The target is a DUF721 domain-containing protein from Acidobacteriota, a family named for having no assigned function. The sequence used here may be one domain of a longer protein.

Target sequence: MASALRRARAGEGPVLAWPLACGSTVAERTRAVDFAQGVLRVEVPDVGWRKELQSFAPQYLAVINRYVGESVKRIEFILAGQQLADRADKNGRSTRV

The binder is a nanobody, a single antibody domain that reaches its target mainly through three loops, CDR1, CDR2 and CDR3. Its residues are numbered sequentially along the chain shown, not by an antibody scheme.

Starting nanobody: DVQLQASGGGSVQAGGSLRLSCVASQNILSLAFLGWYRQVPGSQRERVALIHDDNINYAGSVEGRFTISRDNAKNSIYLQMNNLKPEDSAVYYCRALFSGDYWGQGTQVTVSS

Folding the sequences together gives this model.
């Protein structure tokens, strides 16, 4: 795990480290989907989960950055449907009705 | 689907202690978030203490005075409340959040000065 995390420092390391930081029960219902410009984006099931995960974010950041060298500045928790809708809206060529 | 039964509330003088208990109707090892919230009339429920896996989070106003713990064999979580203050007076609710969002019926804590 550690060497794979070091090899992935261009963008994959924080995504791979998320399950280690949040623990298995949370990892089963969340998914780290993107890391860019210091922001790790994590899909969560609903607004209730987002609220509670936000309260733990400093603890998660401390663990993740131990593995990936302080590259993560914050975690953004997004609703699963919102990530797909946001990407489609930004594409401009989406044929989604 | 998950039933939660909270108990242990009561009246105490400032500086006193209380221990709240919450028993779940199913195995708490499979639950993601377990914790205690409180509510005063006219306000929203606020988080007091929350635990998932090995992570614990306390509201700043109770840190150092309150301790959340769990006993997996008894499907229970506890809130040990020490050095109680009048502002801790509220109805205390236990909560389980995982595939569903479940709340106990609450137990009243009253701290007199």
């Amino acid at each position: 795990m550690a060497s794979a995390l070091r090899r992935a420092r261009a963008g994959e390391g924080p995504v791979l480290a998320w399950p280690l930081a949040c623990g298995s029960t949370v990892a089963e219902r969340t998914r780290a989907v993107d890391f860019a410009q210091g922001v790790l984006r994590v899909e969560v099931p609903d607004v209730g989960w987002r609220k509670e995960l936000q309260s733990f974010a400093p603890q998660y950041l401390a663990v993740i950055n131990r593995y990936v060298g302080e590259s993560v500045k914050r975690i953004e928790f997004i609703l699963a449907g919102q990530q797909l809708a946001d990407r489609a809206d930004k594409n401009g060529r989406s044929t989604r009705v | 689907d998950v039933q939660l039964q909270a108990s242990g509330g009561g009246s105490v003088q400032a500086g006193g202690s209380l221990r709240l208990s919450c028993v779940a109707s199913q195995n708490i090892l499979s639950l993601a978030f377990l914790g205690w919230y409180r509510q005063v009339p006219g306000s929203q429920r606020e988080r007091v203490a929350l635990i998932h896996d090995d992570n614990i989070n306390y509201a700043g106003s109770v840190e150092g005075r309150f301790t959340i713990s769990r006993d997996n064999a008894k499907n229970s979580i506890y809130l040990q409340m020490n050095n109680l203050k009048p502002e801790d007076s509220a109805v205390y609710y236990c909560r389980a959040l995982f595939s569903g969002d479940y709340w106990g019926q609450g137990t009243q804590v009253t701290v007199s000065s």

The site lies on target helices. One stretch supplies A21, C22, T25, V26 and R29; the other runs from G48 to V63 and includes W49, E52, F56, Q59 and Y60. It is a largely greasy, aromatic surface with one acid, E52, among the rings. The starting nanobody lays A32, F33 and L97 on W49, sets CDR2 over F56, and pairs R95 with E52. Every structure is modelled, and whether a replacement helps, harms or leaves binding alone is likewise computed, not measured.

What happens when CDR2 receives an aromatic residue, N55→Y, while CDR3 gives one up, F98→G?

Result: this design ranks higher than the starting nanobody and becomes the parent, carrying both replacements. N55 touches only the target's F56. Y55 reaches A21, C22, F56, Q59 and Y60, and its side chain hydrogen-bonds to the backbone of A21. G98 keeps the backbone hydrogen bond to W49 that F98 makes. The larger contact at 55 probably contributes, though the two changes are not separated.

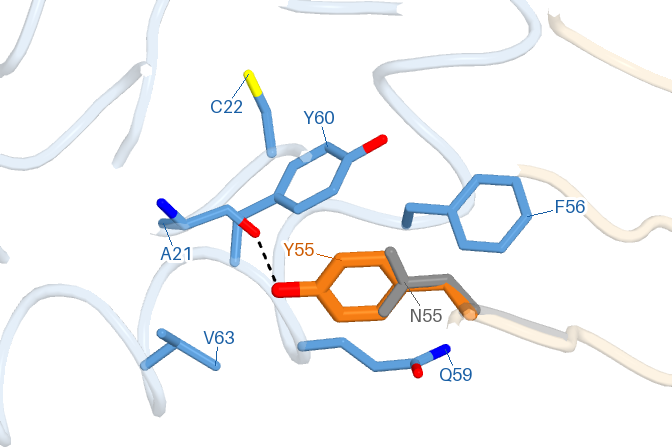
Close-up of N55→Y, with the old side chain gray, the new one orange, and target residues A21, C22, F56, Q59, Y60 and V63 blue. These views use one predicted model apiece and draw its polar contacts as dashes; the text goes by what most predictions agree on, which may be fewer bonds.

Does Y55 need its hydroxyl? The next design makes Y55→F, with N57→G beside it in CDR2 and L29→P in CDR1.

Result: predicted binding is reduced. F55 still covers C22, F56, Q59 and Y60 but loses the hydrogen bond to A21. G57 loses the one N57 makes to the backbone of S55. Position 29 only grazes T25 either way. Two lost polar contacts are a likely reason, with the shares unknown.

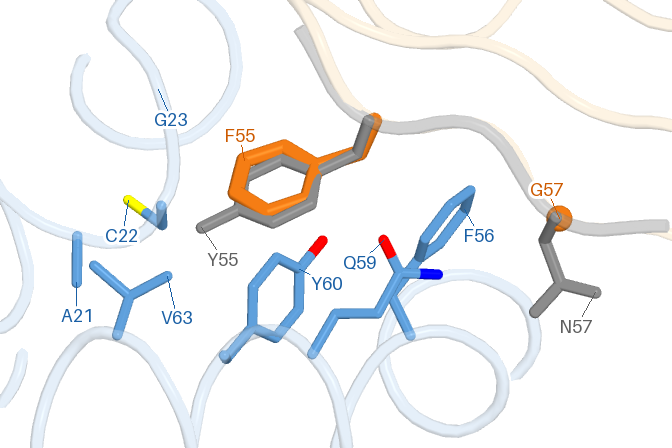
Close-up of Y55→F and N57→G beside target residues A21, C22, G23, F56, Q59, Y60 and V63.

Can CDR2 take a ring at one position and a charge at another, L50→Y with Y55→E?

Result: this is a far poorer predicted binder than the parent. In the parent, L50 lies on E52 and F56, and Y55 covers its wide patch. The variant has no reliable modelled placement, so its new contacts cannot be read. A charged E55 probably suits this greasy surface badly.

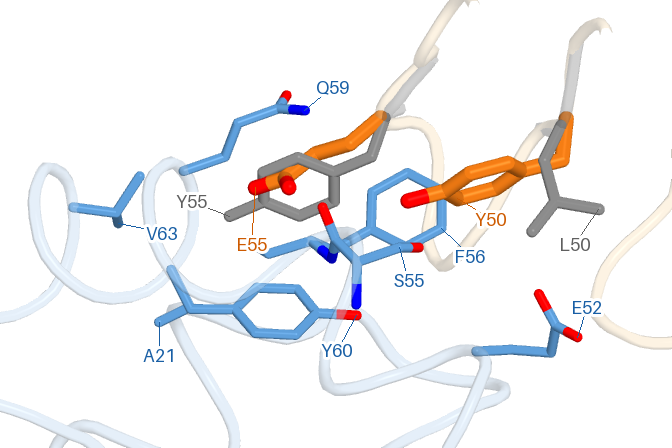
Close-up of L50→Y and Y55→E, laid onto the earlier design's pose, near target residues A21, E52, S55, F56, Q59, Y60 and V63.

What do two replacements at the rim do, L31→F in CDR1 and S99→A in CDR3?

Result: the design ranks lower. Neither position does much before or after: 31 brushes T25 and 99 brushes R29. Elsewhere, F33 gains V26 and H52 gains a hydrogen bond to the backbone of C22, while D53 loses its contacts with T25 and Y55 loses C22. This mixed exchange does not clearly explain the drop.

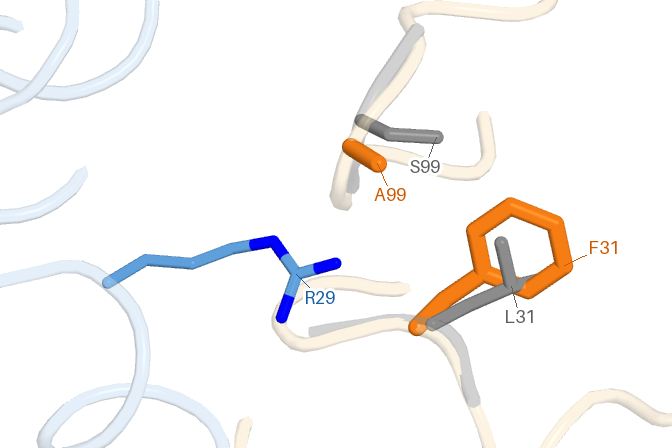
Close-up of L31→F and S99→A, with target residue R29 drawn.

How much rests on the middle of the interface? Here F33→N, N57→V and R95→K arrive together, one in each CDR.

Result: predicted binding is greatly reduced. F33 covers W49, E52, L53 and F56; N57 hydrogen-bonds to the backbone of S55; R95 forms a salt bridge with E52. With all three replaced, no dependable pose emerges. Putting polar N33 where a ring meets other rings is a plausible cause, but nothing here isolates it.

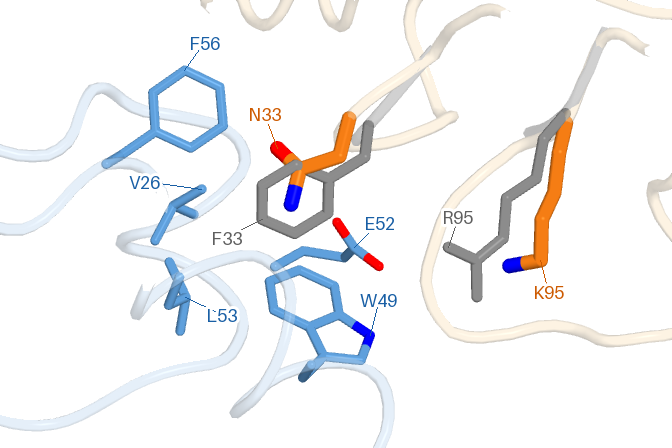
Close-up of F33→N and R95→K, laid onto the earlier design's pose, near target residues V26, W49, E52, L53 and F56.

What if position 55 returns to asparagine, Y55→N, alongside L29→S in CDR1 and D54→V in CDR2?

Result: the design is expected to bind far worse. N55 keeps F56 and Q59 but loses A21, C22 and Y60. Position 54 has no steady target contact with either residue, and 29 merely skims T25. D53 also loses hydrogen bonds to the backbones of S24 and T25. The shorter side chain at 55 likely matters, although the replacements come as a set.

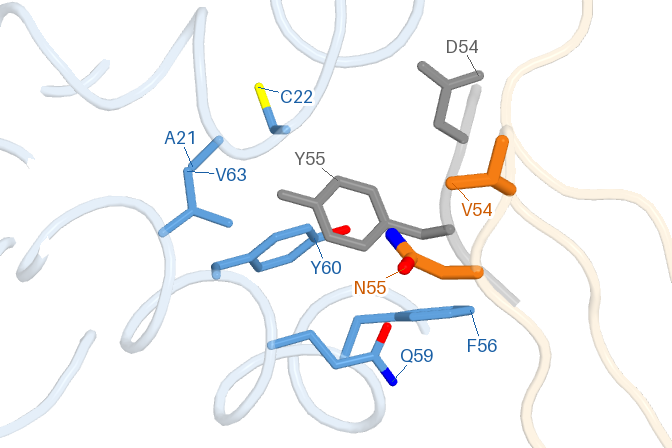
Close-up of D54→V and Y55→N near target residues A21, C22, F56, Q59, Y60 and V63.

Is bigger better? This design enlarges three side chains: L50→F and D53→E in CDR2, and G98→Y in CDR3.

Result: it ranks far lower, even though some contacts increase. F50 still lies on E52 and F56. Y98 keeps the backbone hydrogen bond to W49 and adds contacts with E28 and R29. E53, however, holds only G23, losing the hydrogen bonds D53 makes to S24 and T25. Added bulk may fit poorly, but the contacts do not settle it.

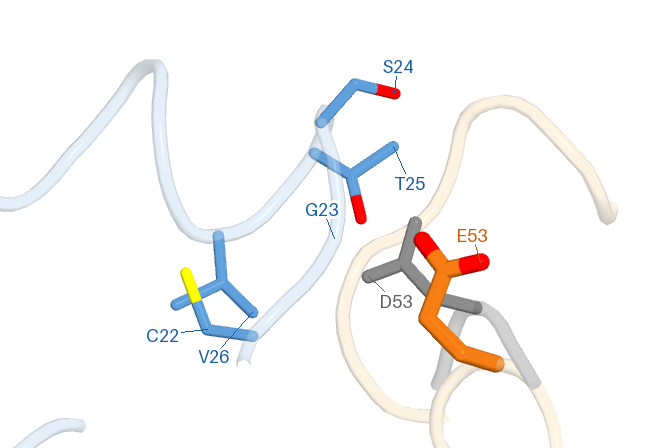
Close-up of D53→E near target residues C22, G23, S24, T25 and V26.

Could milder substitutes serve in the same loops: D53→N, Y55→H and L97→M?

Result: this is a far poorer predicted binder. N53 grazes A21 and C22 in place of D53's hydrogen bonds, and H55 keeps only F56 and Q59. M97 stays on W49 and adds E52, yet A32 leaves W49 and G98 loses its backbone hydrogen bond there. The shrunken contact at 55 is one likely contributor among several.

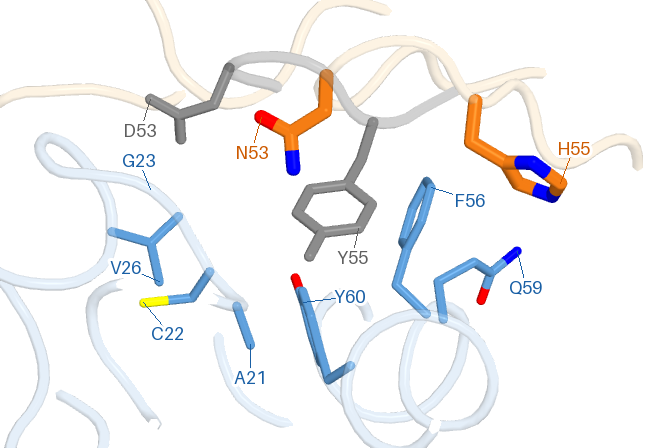
Close-up of D53→N and Y55→H near target residues A21, C22, G23, V26, F56, Q59 and Y60.

What about trimming CDR2 with L50→V and H52→N, while S99→A returns in CDR3?

Result: predicted binding is improved, and all three replacements join the parent. On paper the contacts shrink. V50 keeps F56 but not E52; N52 keeps F56 and the hydrogen bond to Y60 but not V26; D53 loses its hydrogen bonds to S24 and T25. A99 still only skims R29. The listed contacts do not explain the gain; smaller side chains may simply fit more easily.

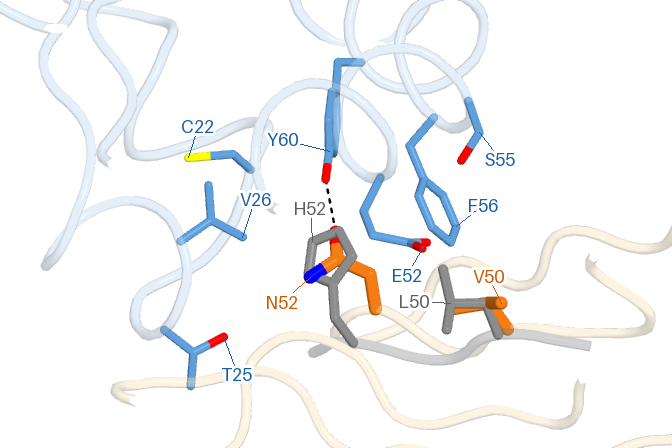
Close-up of L50→V and H52→N near target residues C22, T25, V26, E52, S55, F56 and Y60.

Can the salt bridge be traded for grease? R95→L is tried with G98→M in CDR3 and S30→Y in CDR1.

Result: the design ranks far below the parent. S30 hardly meets T25, but R95 pairs with E52 and G98 hydrogen-bonds to W49 through its backbone. The variant yields no trustworthy pose. Losing the positive charge opposite E52 is a reasonable suspect, unproven in this company.

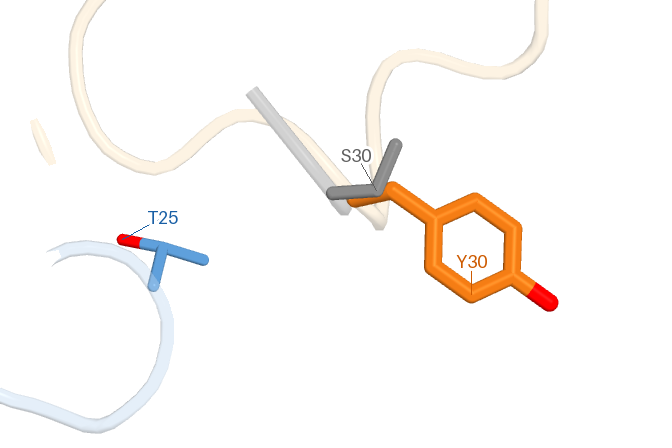
Close-up of S30→Y, laid onto the earlier design's pose, with target residue T25 drawn.

Does asparagine at 55 fare differently in the new parent? Y55→N comes with I56→T in CDR2 and L97→F in CDR3.

Result: predicted binding is much reduced. N55 retains only F56, whereas Y55 also holds Q59, Y60, V63 and the backbone of A21. T56 gains a backbone hydrogen bond to Q59, and F97 spreads over G48, W49 and E52. Those gains do not offset the damage, which probably includes the lost tyrosine.

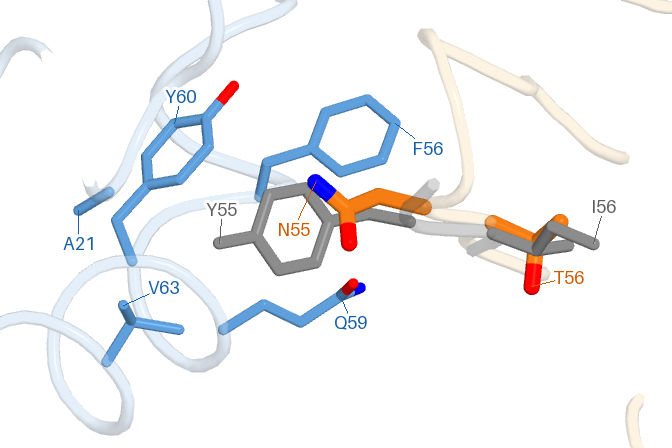
Close-up of Y55→N and I56→T near target residues A21, F56, Q59, Y60 and V63.

If a tyrosine works at 55, would one at 33 work too? This design pairs F33→Y with G98→A.

Result: it is predicted to bind far worse. Y33 keeps every contact of F33, then adds V26 and a hydrogen bond to Y60. A98 loses the backbone hydrogen bond to W49 and only brushes that residue. That loss may weigh more than the new contacts, but the pair is not separated.

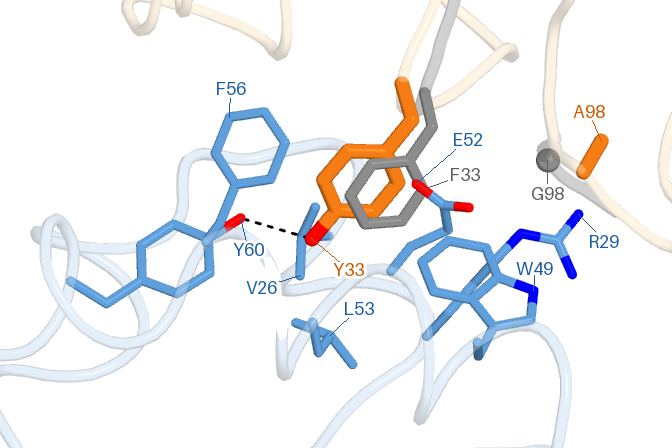
Close-up of F33→Y and G98→A near target residues V26, R29, W49, E52, L53, F56 and Y60.

What can the edge of the interface tolerate? L29→S and L31→F change CDR1, and D53→G strips a side chain from CDR2.

Result: the design ranks higher, and the parent now carries all three. In the previous parent, 29 and 31 only skim T25, and D53 barely meets C22 and G23, so little contact is given up. Meanwhile N52 gains packing on Y60, and N57 gains a hydrogen bond to Q59. Those gains may help, though no single replacement can claim them.

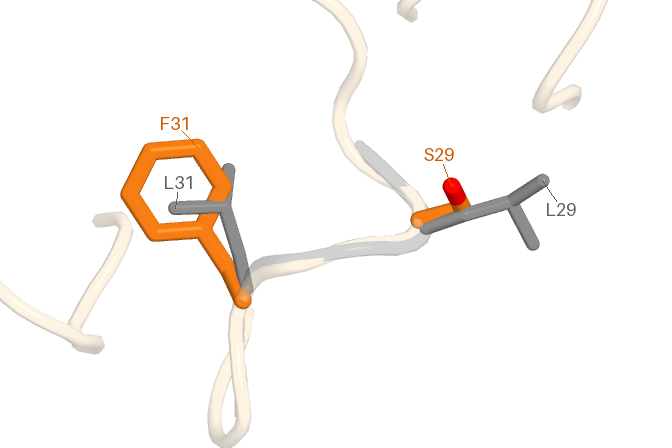
Close-up of L29→S and L31→F, with no target residue close enough to be drawn.

Would a second arginine exploit E52? V50→R is joined by F31→N in CDR1.

Result: predicted binding is reduced. R50 does form a salt bridge with E52, hydrogen-bonds to S55 and stays on F56. N31 grazes T25 as F31 does. R47 and R95 already pair with E52 in the parent, so another positive charge may add little.

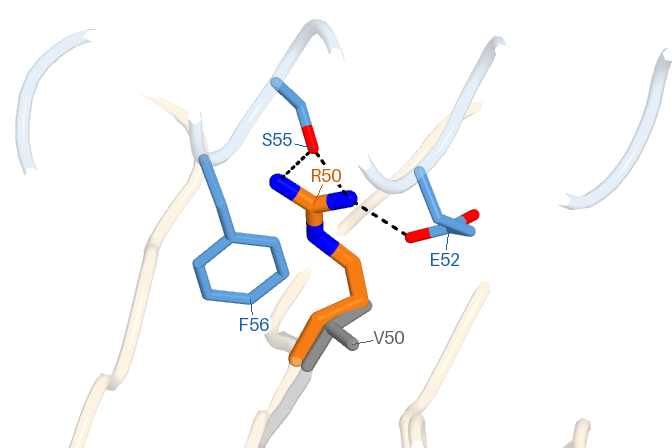
Close-up of V50→R near target residues E52, S55 and F56.

What if the greasy contacts are simply extended, with A32→M in CDR1 and V50→L in CDR2?

Result: this is a far poorer predicted binder. M32 keeps T25 and W49 and adds V26; L50 keeps F56 and regains E52. Yet R47 loses its salt bridge with E52. The larger side chains may disturb that charge pairing, whichever is responsible.

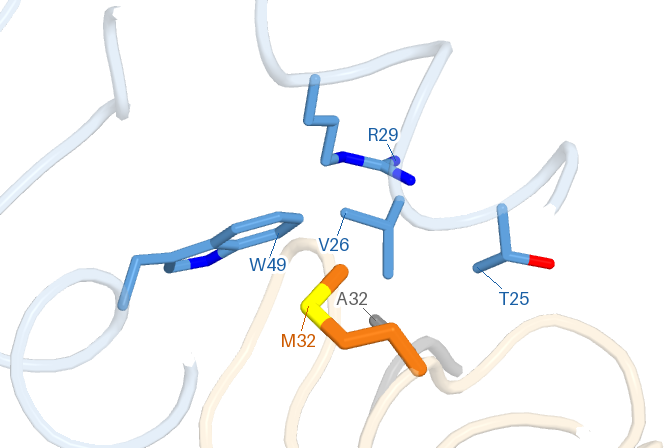
Close-up of A32→M near target residues T25, V26, R29 and W49.

Can leucine stand in for Y55 if CDR3 gains a large ring? The replacements are Y55→L and L97→W.

Result: the design ranks far lower. L55 still covers F56, Q59 and Y60 but loses V63 and the hydrogen bond to A21. W97 broadens from W49 to G48 and E52, while Y37 and R95 both lose their polar contacts with E52. Lost polar pairing is a likely cause, shared between the changes.

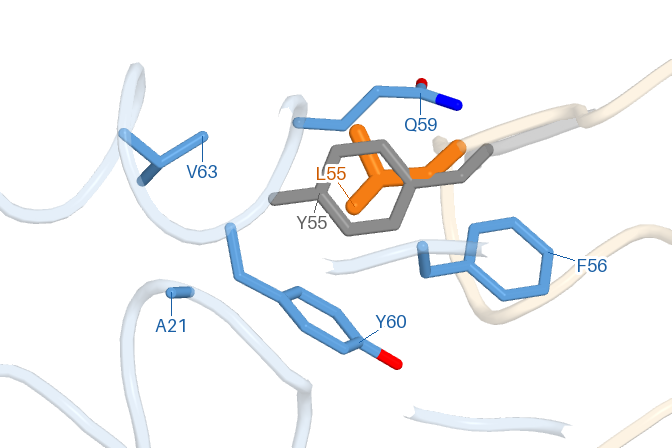
Close-up of Y55→L near target residues A21, F56, Q59, Y60 and V63.

Is a branched greasy residue any better there? Y55→I is combined with N57→V and V50→H, all in CDR2.

Result: it is expected to hurt binding badly. I55 loses V63 and the hydrogen bond to A21. V57 stays on F56 but drops the hydrogen bonds N57 makes to S55 and Q59. H50 gains one to E52. Neither new aliphatic side chain can hydrogen-bond, a plausible reason for the fall.

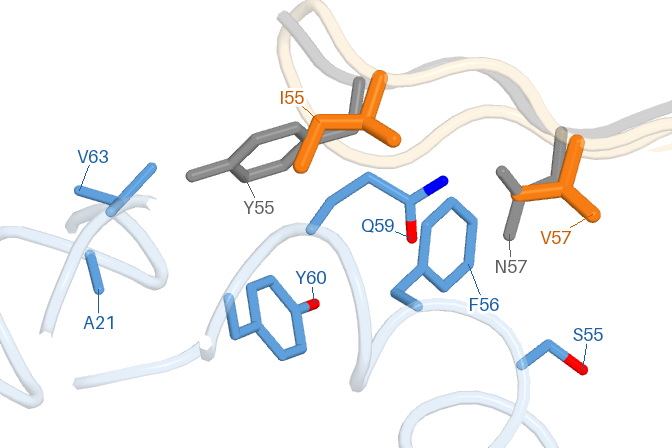
Close-up of Y55→I and N57→V near target residues A21, S55, F56, Q59, Y60 and V63.

And a ring that stays polar? Y55→H is tested with R95→L.

Result: predicted binding is reduced, though not as severely. H55 holds F56, Q59 and Y60 and hydrogen-bonds to Q59, but loses A21 and V63. L95 merely skims E52, giving up the salt bridge, and the binder's D101 now sits near the target's D46, a like charge. Losing the positive charge at 95 probably contributes.

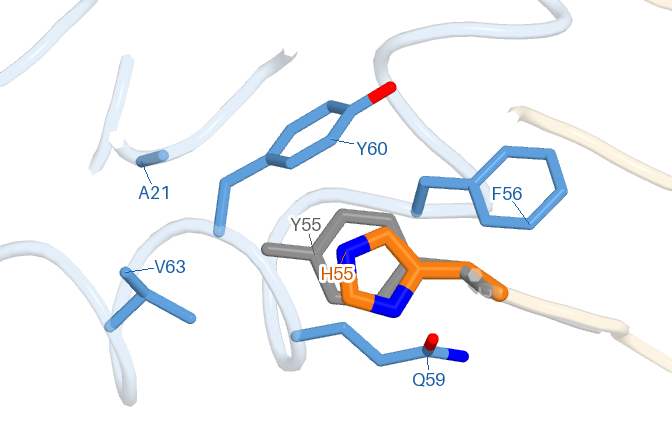
Close-up of Y55→H near target residues A21, F56, Q59, Y60 and V63.

The best design overall is therefore the parent with L29→S, L31→F, L50→V, H52→N, D53→G, N55→Y, F98→G and S99→A. It ranks far higher than the starting nanobody, and its interface is modelled with confidence.

Final design: DVQLQASGGGSVQAGGSLRLSCVASQNISSFAFLGWYRQVPGSQRERVAVINGDYINYAGSVEGRFTISRDNAKNSIYLQMNNLKPEDSAVYYCRALGAGDYWGQGTQVTVSS

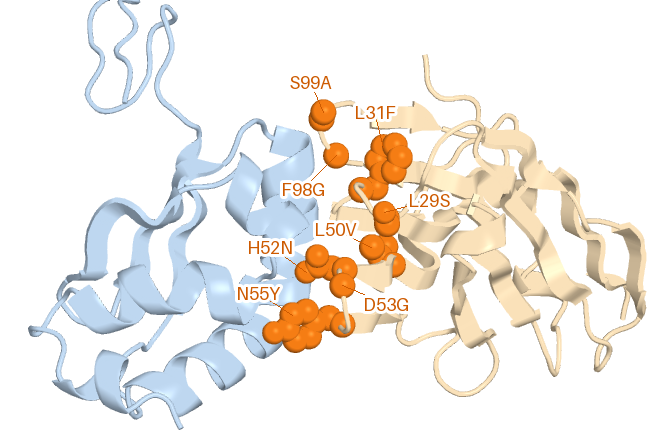
The whole final complex, with the target pale blue, the binder pale orange, and side chains that differ from the start shown as orange spheres.

So what does this target want from a binder? The predictions favor a tyrosine at 55, which combines a ring over F56 and Y60 with a hydrogen bond to A21. Phenylalanine, histidine, leucine, isoleucine, asparagine and glutamate all rank lower there, though always alongside other changes. They favor F33, A32 and L97 against W49; every substitute tried falls far behind, again in company. They favor arginine at 95 for E52, and asparagine at 57 for its hydrogen bond to the backbone of S55.

Position 50 seems to want a modest greasy side chain: valine sits in the best design, while bulkier, aromatic or charged versions accompany losses. At 98, glycine keeps the backbone bond to W49, and tyrosine, methionine and alanine all appear in designs that rank far lower.

The rim is more forgiving, but context matters. L29→S, L31→F and S99→A each appear in a losing design and later in a winning one, so a failed group does not condemn each member. Above all, avoid counting contacts as proof: several designs gain them and still rank lower.